# Mutating a minibinder against a TfoX N-terminal domain protein

The target is a TfoX N-terminal domain-containing protein from Catenulispora.

Target sequence: MSATQERFAELVARYLGVEGVTCPGTEPGARGFGRGGLKVNGKLFAMVSQDRLVLKLPSERVDQLSADGAGDRFDPRKNGVEMREWLVVDPDSDVDWERLAEEARVFVGAGGK

Starting binder: SEAIERAVEEILAGMTDEERRRFLNRLGDIAERLYKSYEAQIAAAPPGSPEAEELRDLLDITAELLIFRFWRLKEVEARLRNQ

Modelled complex:
Amino acid sequence: MSATQERFAELVARYLGVEGVTCPGTEPGARGFGRGGLKVNGKLFAMVSQDRLVLKLPSERVDQLSADGAGDRFDPRKNGVEMREWLVVDPDSDVDWERLAEEARVFVGAGGK
Amino acid sequence: SEAIERAVEEILAGMTDEERRRFLNRLGDIAERLYKSYEAQIAAAPPGSPEAEELRDLLDITAELLIFRFWRLKEVEARLRNQ
């Protein structure tokens, strides 16, 4: 298991039993959208993709974090179509994953505005 | 969004991995065009209007679909390489 996967598992453990939050692996045999990701009220807010943490955050926050060198906008097809409200965290950055994930949970739980 | 995920999973369940790869690639092409269209429509809508809010919901659904399709396509491609 990669360091990213281990760190994400620690993050998931902090959300076990949190109201409204669905953790990956709590549904035996689940094959739904966002498999392996954290959801709040059925909406994905954190996952691992290509061995990097991906978080849903306000677009201005994503731009700020990107400018700070903490990550980049998510481009899932690697073709230049960027999703402005999705941050791919640079694993070498010193950002606090727990703090950012909580920001994402709050944002998504409030309806994603 | 969970309803859309469930429907897509049911469609995929009835397919071979070769059919899944083709379907997921086309789904990505369509979802990408929709994503761009919704972005443009949001930019043209009055800020804070009910129309803008509905378009943002659609944009969010489309983004999640692109992520889902990407993940499932990687799984399918890995299985095909192991044949």

All structures and binding effects described here are computed, and none has been measured.

## D29E + R56M

The binder's D29, on helix 2, forms a salt bridge with target R77, and its R56, on helix 3, forms one with target E85. What happens when the first grows into glutamate and the second becomes methionine?

Predicted binding is reduced, so the starting design remains the running best. The variant cannot be placed reliably on the target, leaving its contacts unknown. Methionine cannot form a salt bridge, which is a plausible cost, but either mutation could be responsible.

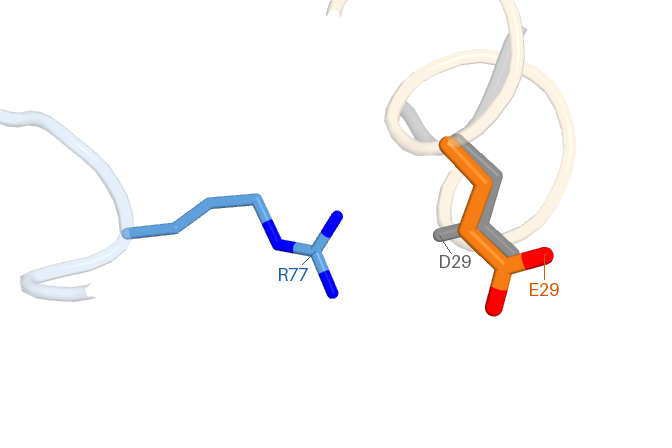
D29E beside target R77, with the old side chain in gray, the new one in orange and the target in blue. Dashes in these pictures mark polar contacts in a single prediction; the text goes by what most predictions agree on, which may be fewer bonds.

## K74E

On helix 3, the binder's K74 only grazes target Q50. Does reversing its charge matter?

This design outperforms the start in silico, and K74E is carried forward. The glutamate makes only faint contact with target S49 and Q50, so direct contacts explain little. An acid may simply suit a target site rich in lysine and arginine.

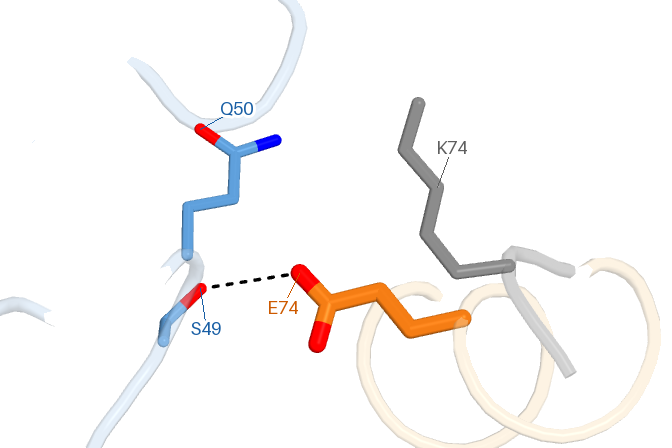
K74E with target S49 and Q50.

## E2S + E9D + E39Q

These binder glutamates lie at the fringe of the interface. On helix 1, E2 brushes target K39 and G42 and E9 brushes target R31, while E39 on helix 2 just reaches target E82 and R84. How does the design fare with serine, aspartate and glutamine in their places?

It underperforms the running best in silico and is set aside. S2 and Q39 hold no lasting contact, and D9 skims target R35. The binder also shifts, and its R56 loses the salt bridge to target E85. Losing negative charge may contribute, though no single mutation can be blamed.

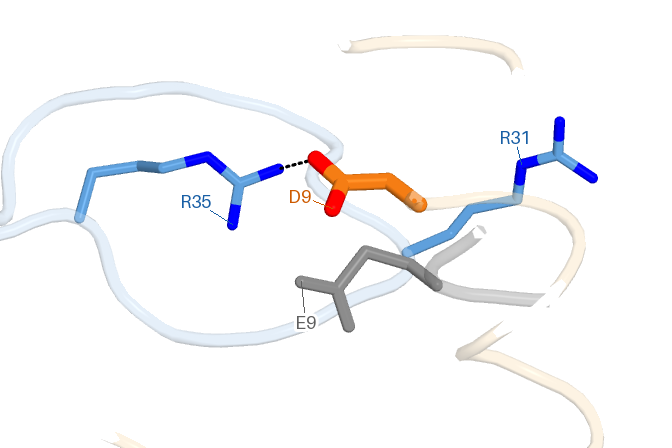
E9D with target R31 and R35.

## E9K

What if the binder's E9, with its light touch on target R31, is changed alone to lysine?

Predicted binding is essentially unchanged, and the running best keeps E9. The lysine finds no regular partner, while the binder's E74 gains a salt bridge with target R35. The charge at position 9 appears to matter little.

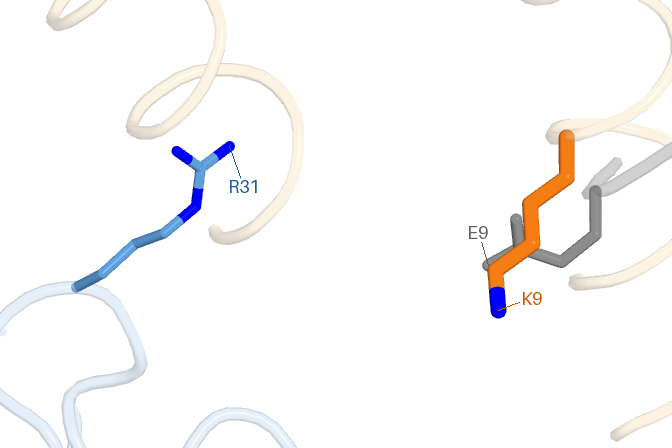
E9K near target R31.

## L66Y + I67L

In helix 3, the binder's L66 rests against target P76, and I67 sits among target M47, F74, M83 and W86. How does this hydrophobic patch respond to tyrosine and leucine?

Predicted binding is improved, and both mutations join the running best. Y66 spans target P76 and M83, while L67 keeps the isoleucine's partners and adds target L44. The binder's E74 also gains a hydrogen bond to the backbone of target Q50. A broad ring and a side chain that branches farther out probably cover the patch more fully, though their contributions cannot be separated.

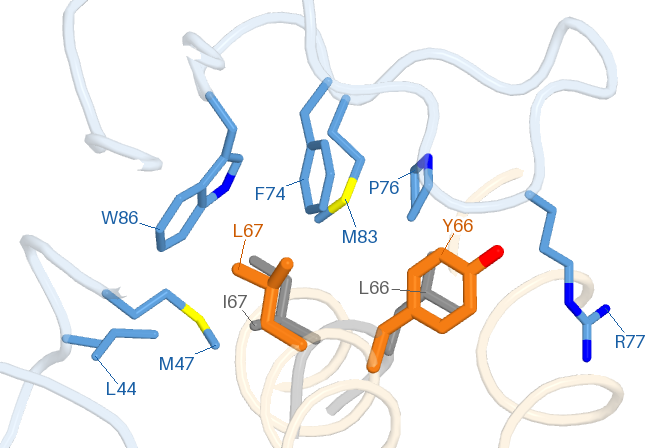
L66Y + I67L among target L44, M47, F74, P76, R77, M83 and W86.

## K36L + F70I + W71L

The binder's K36, on helix 2, lies against target V81. On helix 3, F70 meets target P76 and R77, and W71 covers target G32, R35, G36 and M47. What comes of making all three aliphatic?

Predicted binding is greatly improved, making this the running best. L36 still meets target V81, I70 keeps target P76, and L71 keeps target G36 and M47. The backbone of binder G28 gains a hydrogen bond to target R77, while binder E74 stops packing against target Q50.

Leucine is plausibly a better neighbor for valine than charged lysine is, and trimming the rings may let the helices settle more comfortably. The gain belongs to the mutations as a group.

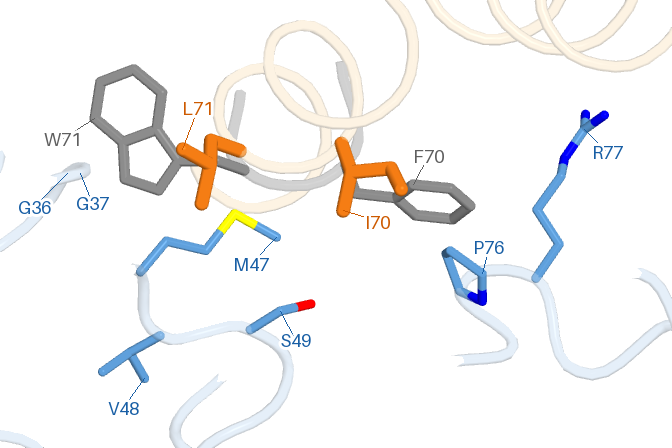
F70I + W71L with target G36, G37, M47, V48, S49, P76 and R77.

## S1D + E2K + E74Q

At the binder's N-terminus, S1 has no consistent target contact and E2 grazes target K39 and G42. Its E74 now packs against target S49 and hydrogen-bonds to both that serine and the backbone of target Q50. What do aspartate, lysine and glutamine do at these positions?

The design underperforms by a wide margin in silico and is dropped. D1 and K2 do not engage the target, and Q74 only brushes target V48, S49 and Q50. The bond from binder G28 to target R77 also disappears. Losing the hydrogen bonds at position 74 is a likely cause, although the terminal mutations may contribute.

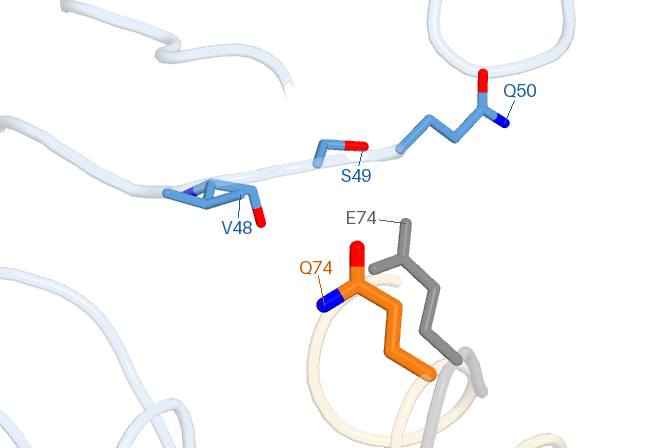
E74Q with target V48, S49 and Q50.

## D29H

The binder's D29 still pairs with target R77 in a salt bridge. Can histidine take its place?

With histidine, predicted binding is reduced, so D29 stays. H29 lies against target R77 and hydrogen-bonds to it, but binder G28 loses its bond to that arginine. Binder F68 and I70 pick up target F33 and F74, respectively, while L71 leaves target G36. A mostly neutral ring seems a poor substitute for a negative charge here.

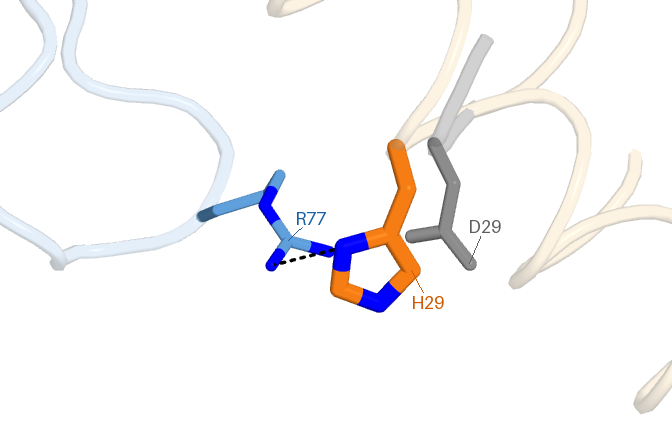
D29H beside target R77.

## L73S

The binder's L73 sits on helix 3 without any persistent target contact. Does a small polar serine make a difference?

It leaves predicted binding about the same, and the running best retains leucine. S73 does not engage the target either, which probably explains the tolerance.

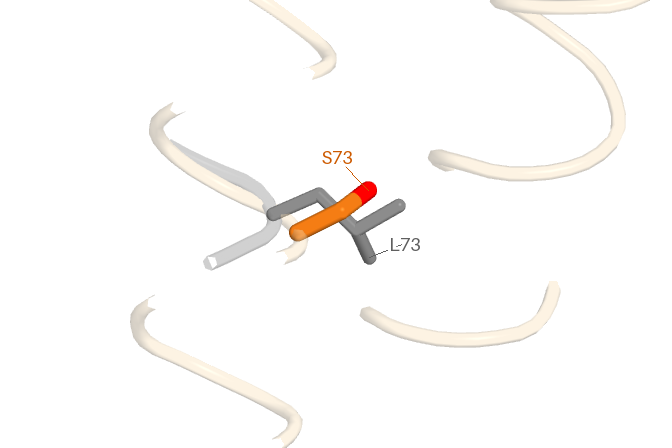
L73S, with no target residue near enough to draw.

## G28M

On helix 2, the binder's G28 hydrogen-bonds to target R77 through its backbone. What follows from giving it a methionine side chain?

The mutant outperforms the running best in silico and replaces it. M28 packs against target R77 in place of the backbone bond, and binder N25 now hydrogen-bonds to that arginine. Binder R69 no longer holds its like charge near target R77, and binder F68 gains packing with target K39 and L44. The benefit may come from these better surroundings for the arginine, or from methionine favoring a helix more than glycine does.

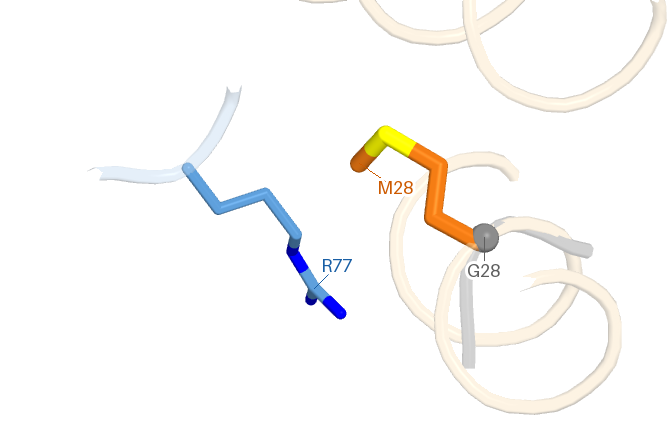
G28M beside target R77.

## Y35H

The binder's Y35, on helix 2, leans on target M83. Will the ring of histidine serve as well?

Predicted binding is sharply reduced, and tyrosine is retained. H35 still touches target M83, but binder L67 loses its contact with that residue. The smaller, more polar ring probably encloses the methionine less well and disturbs the hydrophobic cluster around it.

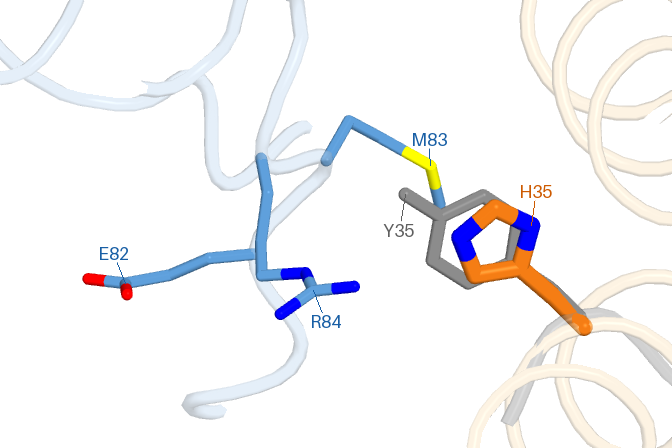
Y35H with target E82, M83 and R84.

## E2L + E32D + L71A

The binder's E2 currently has no stable partner on the target. Its E32, on helix 2, forms a salt bridge with target R77, hydrogen-bonds to target N79 and rests on target V81, while its L71 meets target M47 and S49. What happens when position 2 becomes leucine and the other two side chains are shortened?

In silico, the design heavily underperforms the running best and is not kept. L2 remains unengaged, and D32 preserves the glutamate's interactions. A71 touches target F33 instead of the leucine's partners. Binder L67 and F68 both lose target L44, and F68 also loses target K39.

New hydrogen bonds from binder M28 and E74 to target R77 and Q50 evidently do not compensate. The lost packing suggests that alanine is too small, though it is not tested alone.

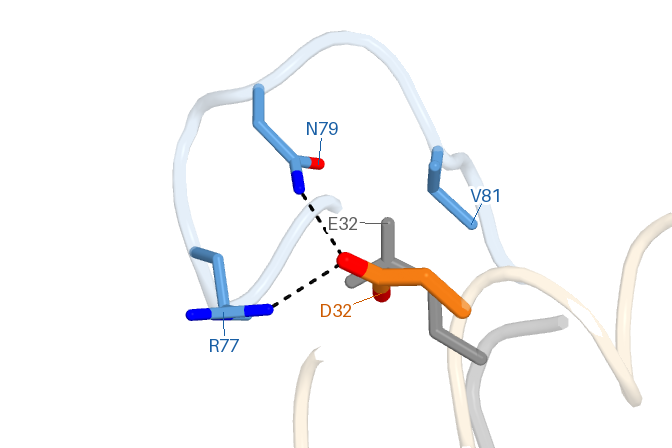
E32D with target R77, N79 and V81.

## D60H

On helix 3, the binder's D60 forms a salt bridge with target K56 but also lies near the like charge of target E85. How does histidine fare between them?

Predicted binding is effectively unchanged, so D60 remains. H60 packs against target K43, K56 and W86, and hydrogen-bonds to target K56 and the backbone of target L44. Binder A63 gains target W86, but binder L67 loses target L44 and binder F68 loses target K39. The gains may merely offset the lost salt bridge and packing.

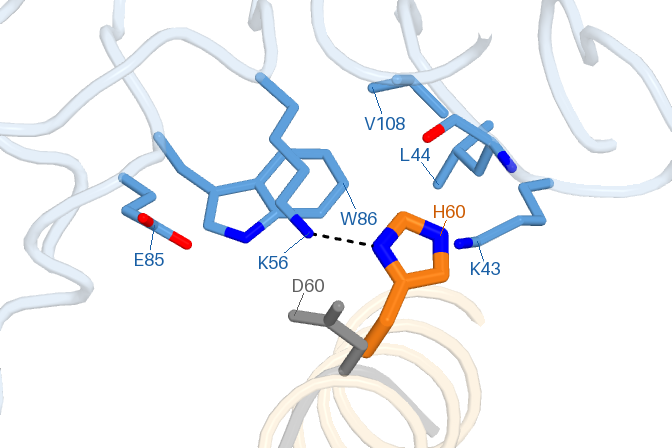
D60H among target K43, L44, K56, E85, W86 and V108.

## E9D + L34Q + L73S

The binder's E9 skims target R31, and neither L34 on helix 2 nor L73 on helix 3 keeps contact with the target. What results from shortening the acid and making both leucines polar?

Predicted binding is improved, and all three mutations enter the running best. D9 just reaches target G29, while Q34 and S73 stay off the interface. Elsewhere, binder R72 and E75 gain hydrogen bonds to the backbone of target R35. Binder N25 and M28 lose their interactions with target R77, and F68 parts from target K39.

The mutated residues' own contacts do not explain the gain, which may reflect an indirect adjustment of the helices. Since L73S alone made little difference earlier, the other mutations or the combination seem more likely sources.

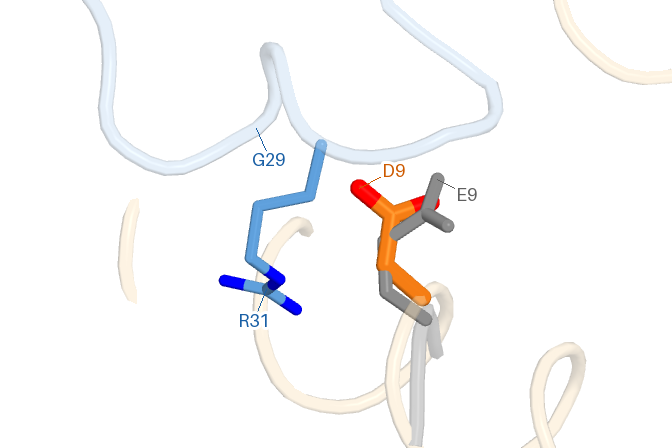
E9D with target G29 and R31.

## R20V + E64L + E75P

The binder's R20, on helix 2, touches target F33. On helix 3, E64 lies against target K43 and L44, and E75 against target F33 and R35. These glutamates also hydrogen-bond to the target backbone at L44 and R35, respectively. How do valine, leucine and proline compare?

Predicted binding is greatly reduced, and the running best stands. No dependable binding arrangement emerges for the variant. Proline may distort helix 3, and neither it nor leucine can reproduce a glutamate's side-chain hydrogen bonds, but the individual effects are unresolved.

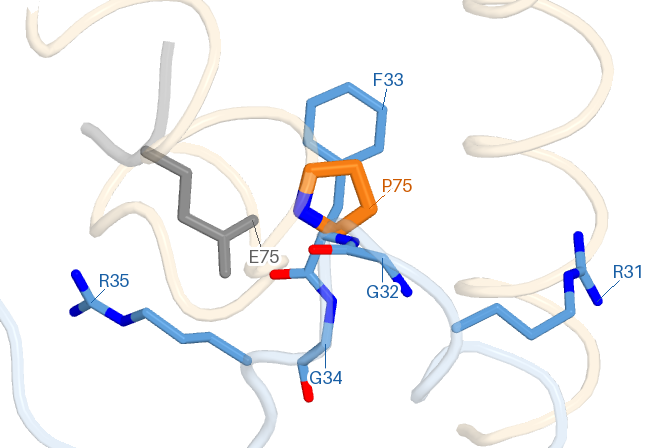
E75P with target R31, G32, F33, G34 and R35, with the variant superimposed on the earlier design's pose.

## R72S + E75P

The binder's R72 and E75, a turn apart on helix 3, both touch target F33 and hydrogen-bond to the backbone of target R35. What if proline at 75 is paired with serine at 72?

This pair also underperforms severely in silico and is discarded. S72 only grazes target R35, and P75 has no lasting contact. The binder shifts, bringing M28 against target R77 but breaking the salt bridge from E5 to target K39. Binder E64 loses its packing with target K43 and its bond to target L44. Proline is common to both designs and is a reasonable suspect, though never isolated.

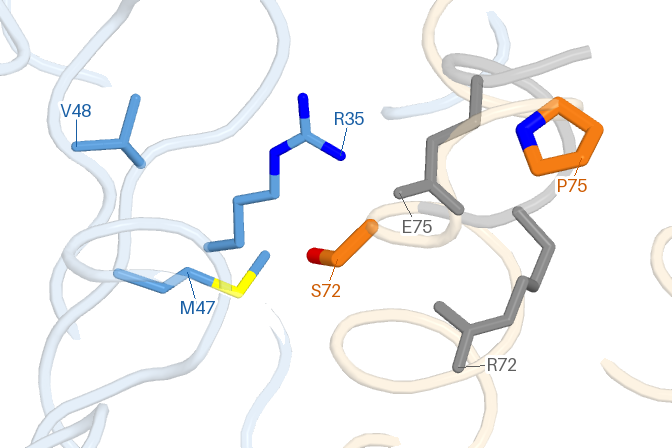
R72S + E75P with target R35, M47 and V48, with the old binder superimposed on the new pose.

## R79M

Near the end of helix 3, the binder's R79 makes only glancing contact with target F33. Is methionine a better neighbor for that ring?

Predicted binding is strongly reduced, so arginine stays. M79 does not hold on to the target, binder R72 and E75 both lose target F33, and binder E5 loses its salt bridge with target K39. The arginine's own contact cannot explain so large an effect, so it may act by positioning nearby binder side chains.

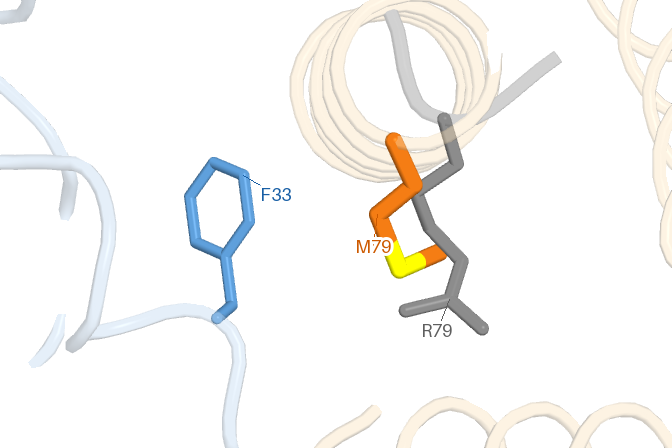
R79M near target F33.

## E39F + I70W + E74N

The binder's E39 now forms a salt bridge with target R84, and its I70 rests on target P76 and R77. Its E74 hydrogen-bonds to target S49 and the backbone of target Q50. What do two aromatic rings and a short amide bring?

The result is a large reduction in predicted binding, and none is adopted. F39 lies against target R84, while W70 meets target S49, F74 and P76 and bonds to the proline's backbone. N74 merely brushes target S49 and Q50. Helix 2 gains contacts with target R77 and R84, but binder E5 and E64 lose interactions with target K39, K43 and L44. The added packing apparently cannot repay the lost polar interactions.

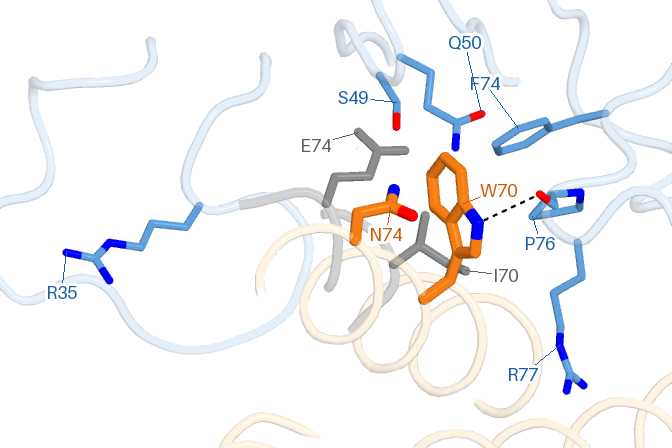
I70W + E74N with target R35, S49, Q50, F74, P76 and R77.

## E2S

The binder's E2 lightly touches target K39. What does serine do here on its own?

Predicted binding is about the same, and E2 is kept. S2 makes no sustained contact, consistent with a tolerant position. This hints that the earlier result for E2S + E9D + E39Q arose from the other mutations, although the surrounding sequence has since changed.

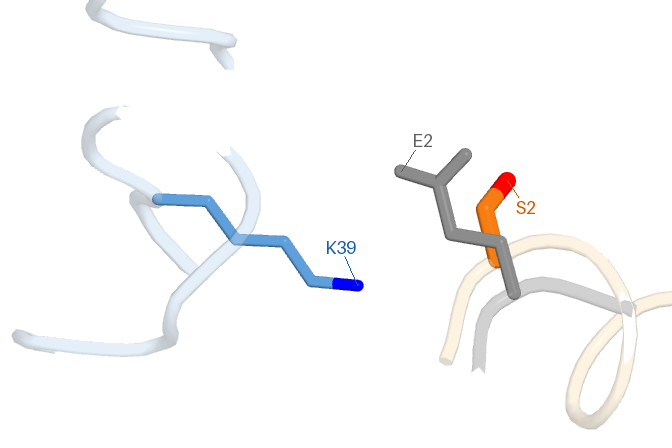
E2S near target K39.

## The overall best design and what the target wants

The best design carries E9D + G28M + L34Q + K36L + L66Y + I67L + F70I + W71L + L73S + K74E. It far outperforms the start in silico, and its interface is predicted with confidence.

Final binder: SEAIERAVDEILAGMTDEERRRFLNRLMDIAERQYLSYEAQIAAAPPGSPEAEELRDLLDITAELYLFRILRSEEVEARLRNQ

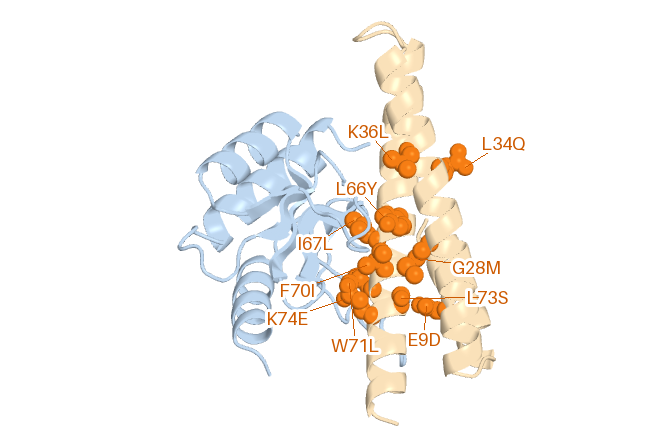
The whole final complex, with the target in pale blue, the binder in pale orange and side chains that differ from the start as orange spheres.

The predictions favor a hydrophobic center with carefully sized side chains. Binder L67 sits among target L44, M47, F74, P76, M83 and W86, and tyrosines at binder positions 35 and 66 flank target M83. Medium aliphatic residues at 36, 70 and 71 are favored as a group, meeting target V81, P76 and M47, respectively.

Around that center, the favored design offers acids to the target's basic residues: E5 to target K39, D29 and E32 to target R77, E39 to target R84, and D60 to target K56, although histidine is tolerated at 60. Binder R56 pairs with target E85. Glutamate is preferred at 74, beside target S49 and Q50, while binder E64, R72 and E75 hydrogen-bond to the target backbone. The predictions also favor binder M28 and R79 despite their limited direct contact in the final complex.

They argue against histidine at binder positions 29 and 35 and methionine at 79. With less certainty, because these came alongside other mutations, they also disfavor alanine at 71, a neutral amide at 74 and proline at 75. Binder positions 2, 9 and 73 appear to leave the most room for variation.